Designing an antibody against a sigma-70 family protein

The target is a sigma-70 family RNA polymerase sigma factor from Chitinophaga sancti, possibly just one domain of it. The site combines hydrophobic side chains on helices with charged residues and neighbouring loops.

Target sequence: MQEYEDALPPPLEASEQSKFISRAISELPPSEAIAITLYYMNENSVREISKITGLSMANVKIQLYRARKKLETKLAGLL

Starting antibody Fv: VH: EVKLEESGAELVRPGASVTLSCAASGYTFTNFRIHWVKQPPVGGLEWIGTLRLRRGKAAYNQNFKGRATLTADKSSSTAYMELRSLTSEDSAVYYCTRQPVFIFLSGQKGGSDYWGQGTSVTVSS VL: DIQMTQSPSSLSASLGGKVTITCQSSQDDFLELGWYQHKPGKGPRLLIHYVDKRRPDIPSRFSGSGSGRDYSFSISNLEPEDTATYYCLQSHDHVPTFGAGTKLELK

Computed backbone of the complex, before any changes:
Amino acid sequence: MQEYEDALPPPLEASEQSKFISRAISELPPSEAIAITLYYMNENSVREISKITGLSMANVKIQLYRARKKLETKLAGLL
Amino acid sequence: EVKLEESGAELVRPGASVTLSCAASGYTFTNFRIHWVKQPPVGGLEWIGTLRLRRGKAAYNQNFKGRATLTADKSSSTAYMELRSLTSEDSAVYYCTRQPVFIFLSGQKGGSDYWGQGTSVTVSS
Amino acid sequence: DIQMTQSPSSLSASLGGKVTITCQSSQDDFLELGWYQHKPGKGPRLLIHYVDKRRPDIPSRFSGSGSGRDYSFSISNLEPEDTATYYCLQSHDHVPTFGAGTKLELK
């Protein structure tokens, strides 16, 4: 696990929504937070995330699935 | 107010190239990816390609086989599509549309919620 | 490559009736599915996003549902203005895929 700093997207906008989103992501387990950030904020593909993190593509999909389920609860008001 | 303003109608000859533009305003440009979509005179909507502004890469439908190139100028919040080697089958209306990079980032505005007005391209023999 | 199989390709229905359109994805992960109305001379209009979330301006007679690979879209209490072509669109790994569309005509 290395070199994540260059892959991270720009900071989210300093809106109220952006603050809630950042807080919710920070509350996730580390591998879920990294996967969701690379996938949504940096728009990396599952394959690219697999290469960046060293996780298998199947494991990346599991991390994204778990993260989405938790975020659906934490951010229900934003849907 | 969110707008996607597309360039004007094009009349071109077979074999030529055209570059269409899609000027975005009223939102943070890099919070959305840009899709280009073809509406032929007959048949359904067809995806051409997607520009992932944060990743800095484009993905393309195989049906356009290297004939399309998607770019953007972030300073002017404008996306471009160059379509090359035009034939009469490329005569269509071409739309740009946005999609949030993250559904929760857009609030209740997920999906492709805003579309350009469409650019008509006519390839005449 | 992801494929979306939309059915039926066309429908004819009576005013006040109900129709259901389906889309089936070739894969069952990460889908951000929306339903769109397209009328000639206009750009597509987003009706439902994230499977079942109606846009604020959209009447409750429009609804969506589904999970996994199978998704449905229904219009109840059909009105003349509902004559249009309807599309599902899903995004997977940041790439959108359209269904082939369903032409709806009111009798």

Numbering is sequential along each chain. Antibody residues are marked heavy or light, and unmarked residues belong to the target. None of these antibodies has been made or tested, so all structures and outcomes are computed. Each round alters the template, our best design so far.

Problem 1. Is the heavy G110P + light H94R variant a stronger binder?

Solution. No, it is predicted to be far weaker. Light His94 in CDR-L3 rests against Tyr39 and Glu43 and hydrogen-bonds to their backbone and that of Asn44, while heavy Gly110 in CDR-H3 has no lasting contact. The variant cannot be placed reliably, and this round cannot separate the two substitutions. We keep the starting template.

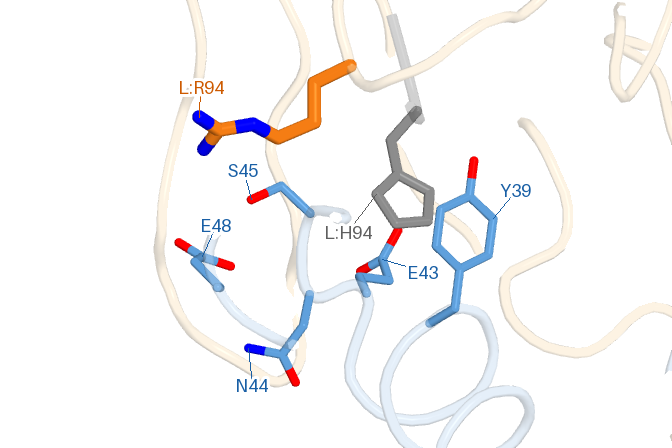
Light H94R, overlaid on the earlier pose near Tyr39, Glu43 and Asn44, with the old side chain gray, the new one orange and target residues blue. Each close-up shows one of several predicted models, with close polar atoms joined by dashes; some don't hold up in repeat predictions, and the text doesn't count them.

Problem 2. Is binding better after heavy V101L + light Y50W, or not?

Solution. Better, yes, by prediction, and this becomes the template. Heavy position 101 in CDR-H3 goes from packing against Glu43 to merely brushing it and nearby residues. In CDR-L2, light Trp50 lies against Arg68, giving up the tyrosine's contacts with Glu72 and Leu79. A broad indole ring may suit the arginine's flat, charged end. However, the pose also shifts, and heavy Arg52 exchanges a backbone hydrogen bond to Glu43 for a salt bridge, so neither substitution earns sole credit.

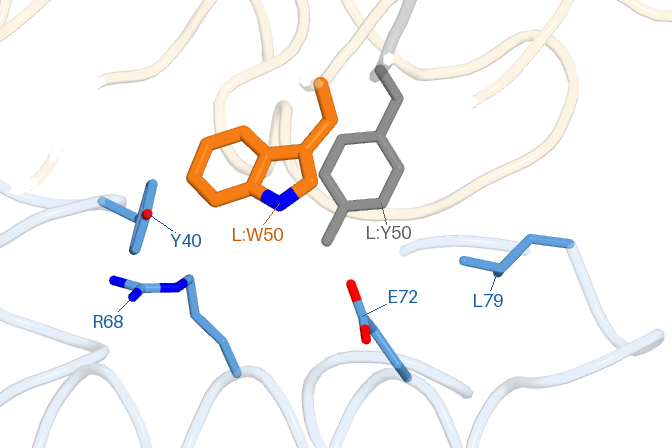
Light Y50W with Tyr40, Arg68, Glu72 and Leu79.

Problem 3. Is binding to the target diminished in the light H94R variant?

Solution. Yes, predicted binding is greatly diminished, and the template stays. Light His94 hydrogen-bonds to the backbone of Tyr39 and Asn44, and arginine alone is enough to leave no reliable pose. Probably the compact ring fits where a long, charged chain cannot, even with acidic Glu43 nearby.

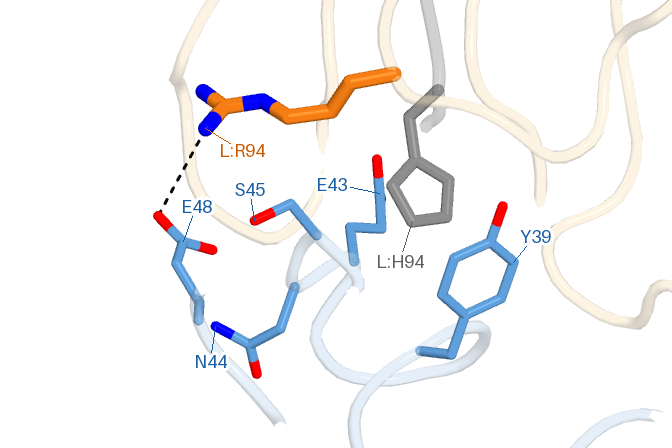
Light H94R with Tyr39, Glu43 and Asn44.

Problem 4. Does heavy R52N + heavy F102Y confer improved recognition of the target?

Solution. No, modelled recognition worsens, so we keep neither. In CDR-H2, heavy Asn52 hydrogen-bonds to Glu43 but cannot replace the arginine's salt bridge. In CDR-H3, heavy Tyr102 retains the phenylalanine's contacts with Ile21, Ile25, Tyr40 and Met41 and adds Leu12. The cost could come from the lost charge, a hydroxyl in greasy surroundings, or both.

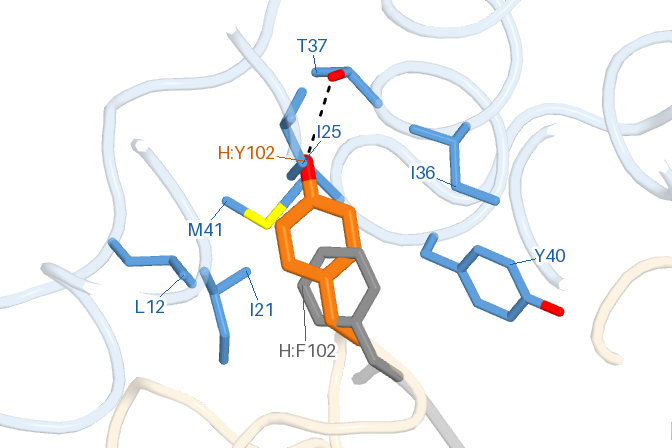
Heavy F102Y with Leu12, Ile21, Ile25, Tyr40 and Met41.

Problem 5. What is the effect of light H92F on binding?

Solution. Negative, and strongly so in the prediction. Light His92 in CDR-L3 only grazes Tyr39, whereas phenylalanine packs against Val46 and Lys61. Elsewhere, heavy Arg33 loses its salt bridge to Glu43 and heavy Asn31 its hydrogen bond to the Glu13 backbone. These losses may outweigh the new packing. The template stands.

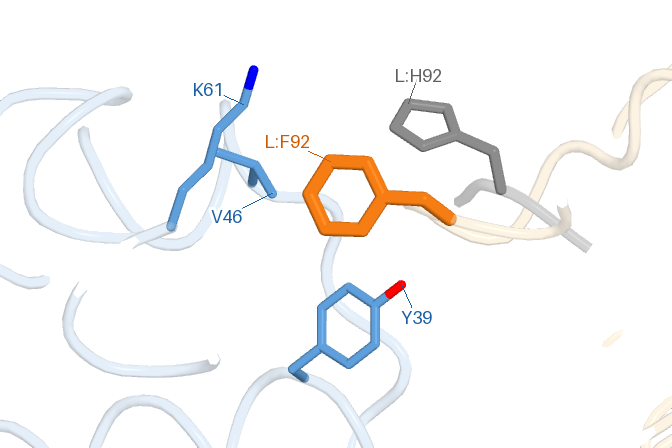
Light H92F with Tyr39, Val46 and Lys61.

Problem 6. Is the heavy L105D variant a stronger binder?

Solution. No, it is computed to be much weaker, and we discard it. Heavy Leu105 in CDR-H3 nestles among Ile21, Leu71, Glu72, Leu75 and Leu79. Aspartate scarcely reaches Ile21, and the pose moves. Burying a carboxylate in this largely hydrophobic patch, beside a glutamate, is probably costly.

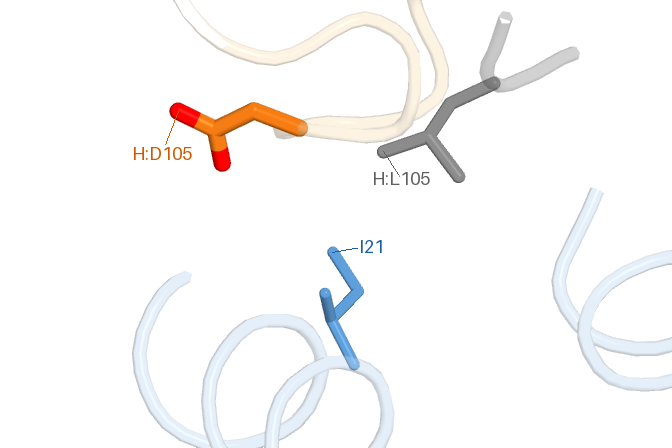
Heavy L105D near Ile21, with the old binder overlaid on the new pose.

Problem 7. Is binding better after heavy F104Y, or not?

Solution. It is predicted to be far worse, so phenylalanine stays. Heavy Phe104 in CDR-H3 contacts Ile36, Tyr40, Arg68, Leu71 and Glu72. Tyrosine instead meets Ile21, Leu71 and Leu75, while heavy Leu105 loses Glu72, Leu75 and Leu79. The added hydroxyl seems to relocate the ring and disturb its neighbour.

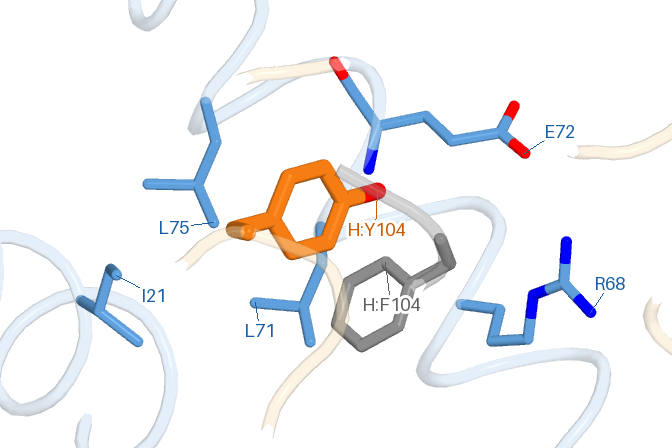
Heavy F104Y with Ile21, Arg68, Leu71 and Leu75, the old binder overlaid on the new pose.

Problem 8. Is binding to the target diminished in the heavy I103P variant?

Solution. No, predicted binding is enhanced, and proline joins the template. Heavy Ile103 hardly reaches Tyr40, but proline packs against it. Heavy Arg33 gains a hydrogen bond to the Tyr40 backbone, heavy Thr30 packs against Glu13, and light Phe30 meets Val46. Proline restricts the backbone and may hold CDR-H3 in a shape that suits the flanking phenylalanines.

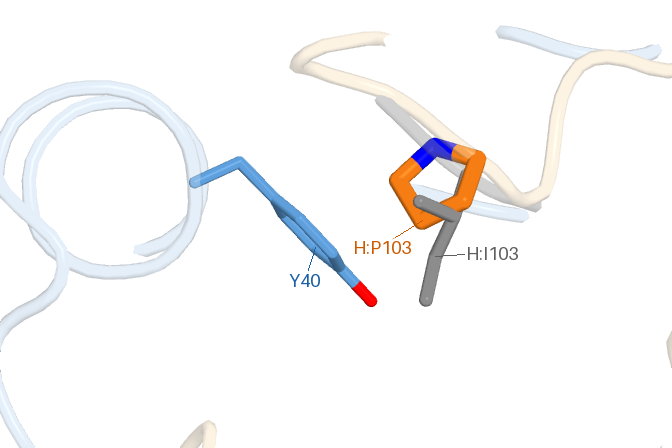
Heavy I103P beside Tyr40.

Problem 9. Does heavy R55S + light D29E confer improved recognition?

Solution. No, computed recognition is essentially unaffected, and the template stays. Serine gives up the hydrogen bond from heavy Arg55 in CDR-H2 to Asn42. In CDR-L1, light Glu29 forms a salt bridge with Lys61, which the shorter aspartate only leans on, but light Phe30 loses Val46 and Lys61. Gains and losses may cancel.

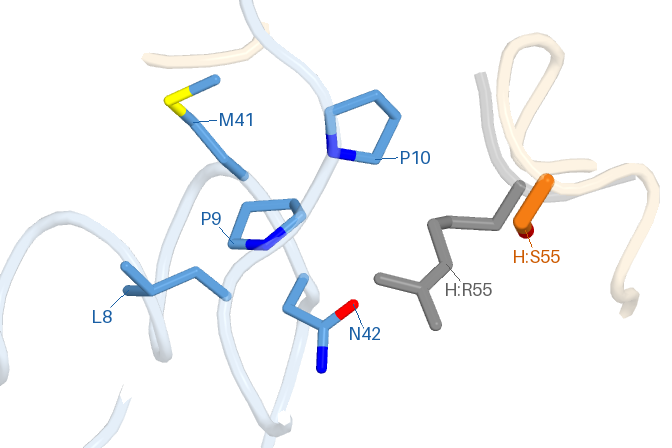
Heavy R55S with Pro9, Pro10, Met41 and Asn42.

Problem 10. What does light F30Y do to binding?

Solution. Neutral is the prediction, so we retain phenylalanine. Light Phe30 in CDR-L1 lies against Val46, Lys61, Leu64 and Arg68, whereas tyrosine makes no persistent contact. The contacts do not explain why this costs so little.

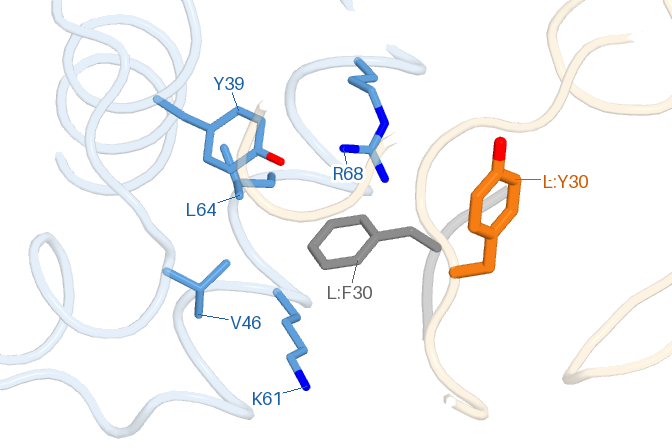
Light F30Y with Val46, Lys61, Leu64 and Arg68.

Problem 11. Is the heavy K109G + light E32S variant a stronger binder?

Solution. No, we expect a far weaker one and adopt neither substitution. Heavy Lys109 in CDR-H3 packs against Gln17 and Leu79, and light Glu32 in CDR-L1 hydrogen-bonds to Tyr40. Both replacements lose contact, presumably for lack of reach, and the pose shifts. We cannot tell which loss matters more.

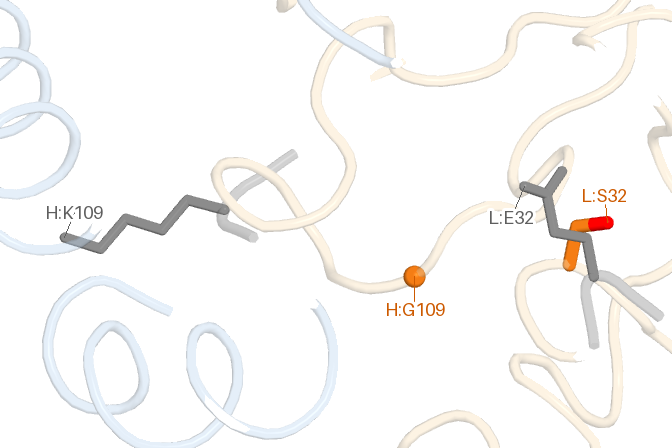
Heavy K109G + light E32S, the old binder overlaid on the new pose, with no target residue close enough to draw.

Problem 12. Is binding better after heavy F102N + heavy F104Y, or not?

Solution. It is much worse in the model, and the template is unchanged. Heavy Asn102 keeps Met41 but loses Ile21, Ile25 and Tyr40. Heavy Tyr104 trades Ile36 and Arg68 for Ile21 and Leu75 as the pose moves. A small polar amide probably covers this surface poorly, but the tyrosine alone was already damaging, so the asparagine's share is uncertain.

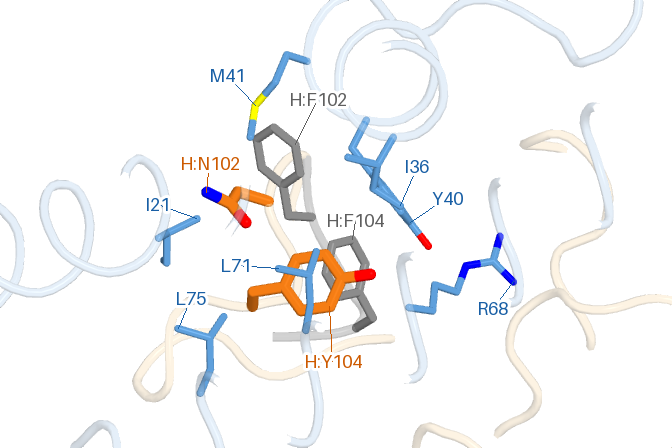
Heavy F102N + heavy F104Y with Ile21, Tyr40, Met41 and Leu71, the old binder overlaid on the new pose.

Problem 13. Is binding diminished in the heavy K109W variant?

Solution. Yes, diminished by prediction, so lysine stays. Tryptophan keeps Leu79 but exchanges Gln17 for Glu72. Hydrogen bonds from heavy Thr30 to Glu13 and from heavy Arg33 to the Tyr40 backbone disappear, suggesting that the bulky ring unsettles the wider interface.

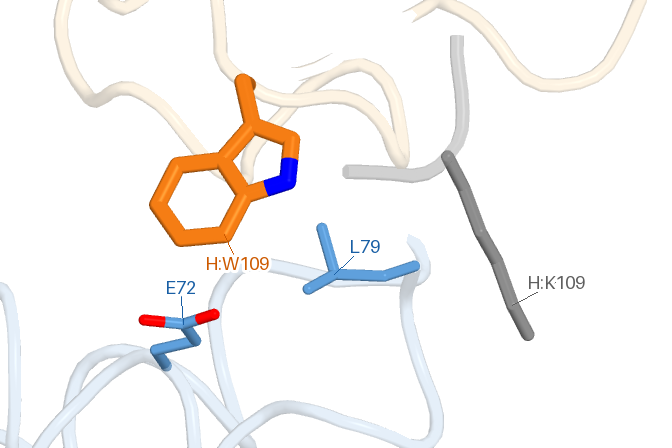
Heavy K109W with Glu72 and Leu79, the old binder overlaid on the new pose.

Problem 14. Does heavy L105T confer improved recognition of the target?

Solution. No, predicted recognition worsens, and we keep leucine. Threonine retains Ile21 and picks up Leu78 but loses Leu71, Glu72, Leu75 and Leu79. Like aspartate, it is probably too small and polar for this patch.

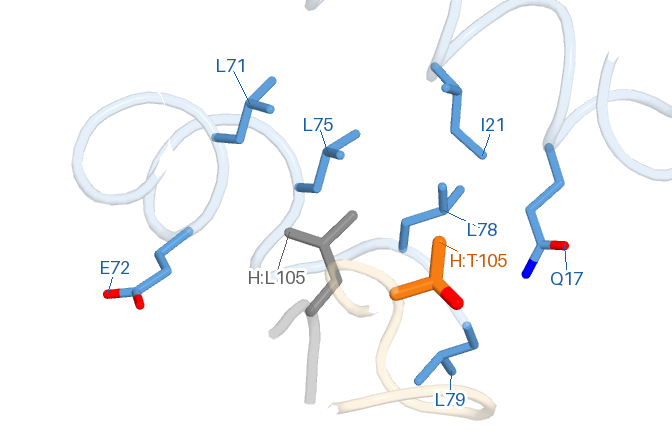
Heavy L105T with Ile21, Leu71, Leu75, Leu78 and Leu79.

Problem 15. What is the effect of heavy G107L on binding?

Solution. Neutral, as computed, and the template stands. Heavy Gly107 in CDR-H3 has no stable contact, while leucine reaches Leu75 and Leu79. However, heavy Leu105 loses Leu79 and light Glu32 loses its hydrogen bond to Tyr40, so contact may simply be redistributed.

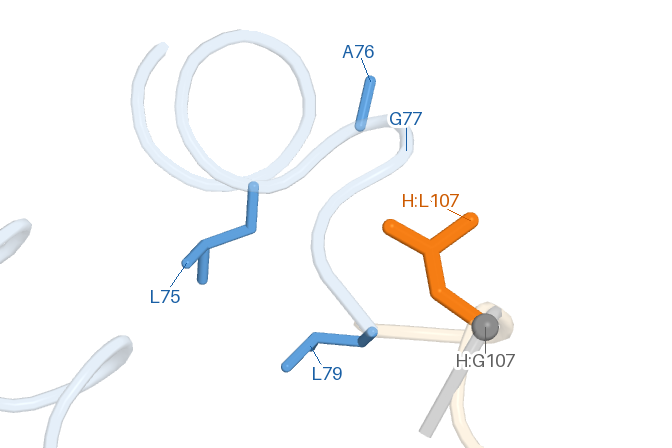
Heavy G107L with Leu75 and Leu79.

The best design overall carries heavy V101L + heavy I103P + light Y50W. It is predicted to bind far better than the start, with a confidently modelled interface.

Final sequence: VH: EVKLEESGAELVRPGASVTLSCAASGYTFTNFRIHWVKQPPVGGLEWIGTLRLRRGKAAYNQNFKGRATLTADKSSSTAYMELRSLTSEDSAVYYCTRQPLFPFLSGQKGGSDYWGQGTSVTVSS VL: DIQMTQSPSSLSASLGGKVTITCQSSQDDFLELGWYQHKPGKGPRLLIHWVDKRRPDIPSRFSGSGSGRDYSFSISNLEPEDTATYYCLQSHDHVPTFGAGTKLELK

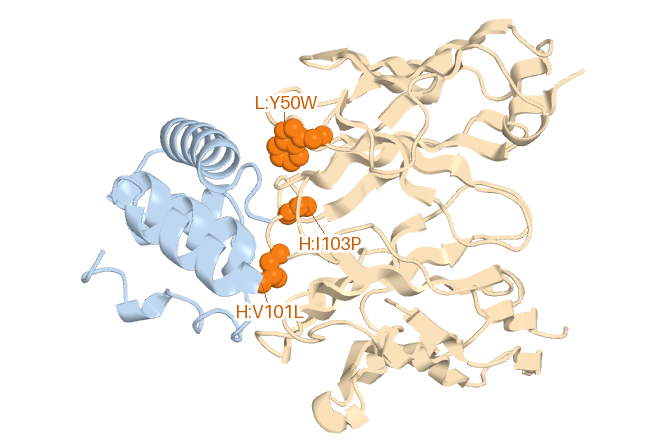
The final complex, with the target pale blue, the binder pale orange and side chains that differ from the start as orange spheres.

What, then, does this target want? The predictions favor a hydrophobic CDR-H3 against its helices: phenylalanines at heavy 102 and 104, proline between them, and leucine at heavy 105. They also favor heavy Leu101 and light Trp50, judged only as a pair. Around this core, the preferred design keeps heavy Arg33 and Arg52 paired with Glu43, compact light His94 against the target backbone, light Glu32 bonded to Tyr40, and heavy Lys109 reaching Gln17 and Leu79.

The predictions discourage small polar residues at heavy 105, a ring hydroxyl at heavy 104, arginine at light 94, phenylalanine at light 92 and tryptophan at heavy 109. They also suggest weighing each new contact against whatever the rest of the interface gives up.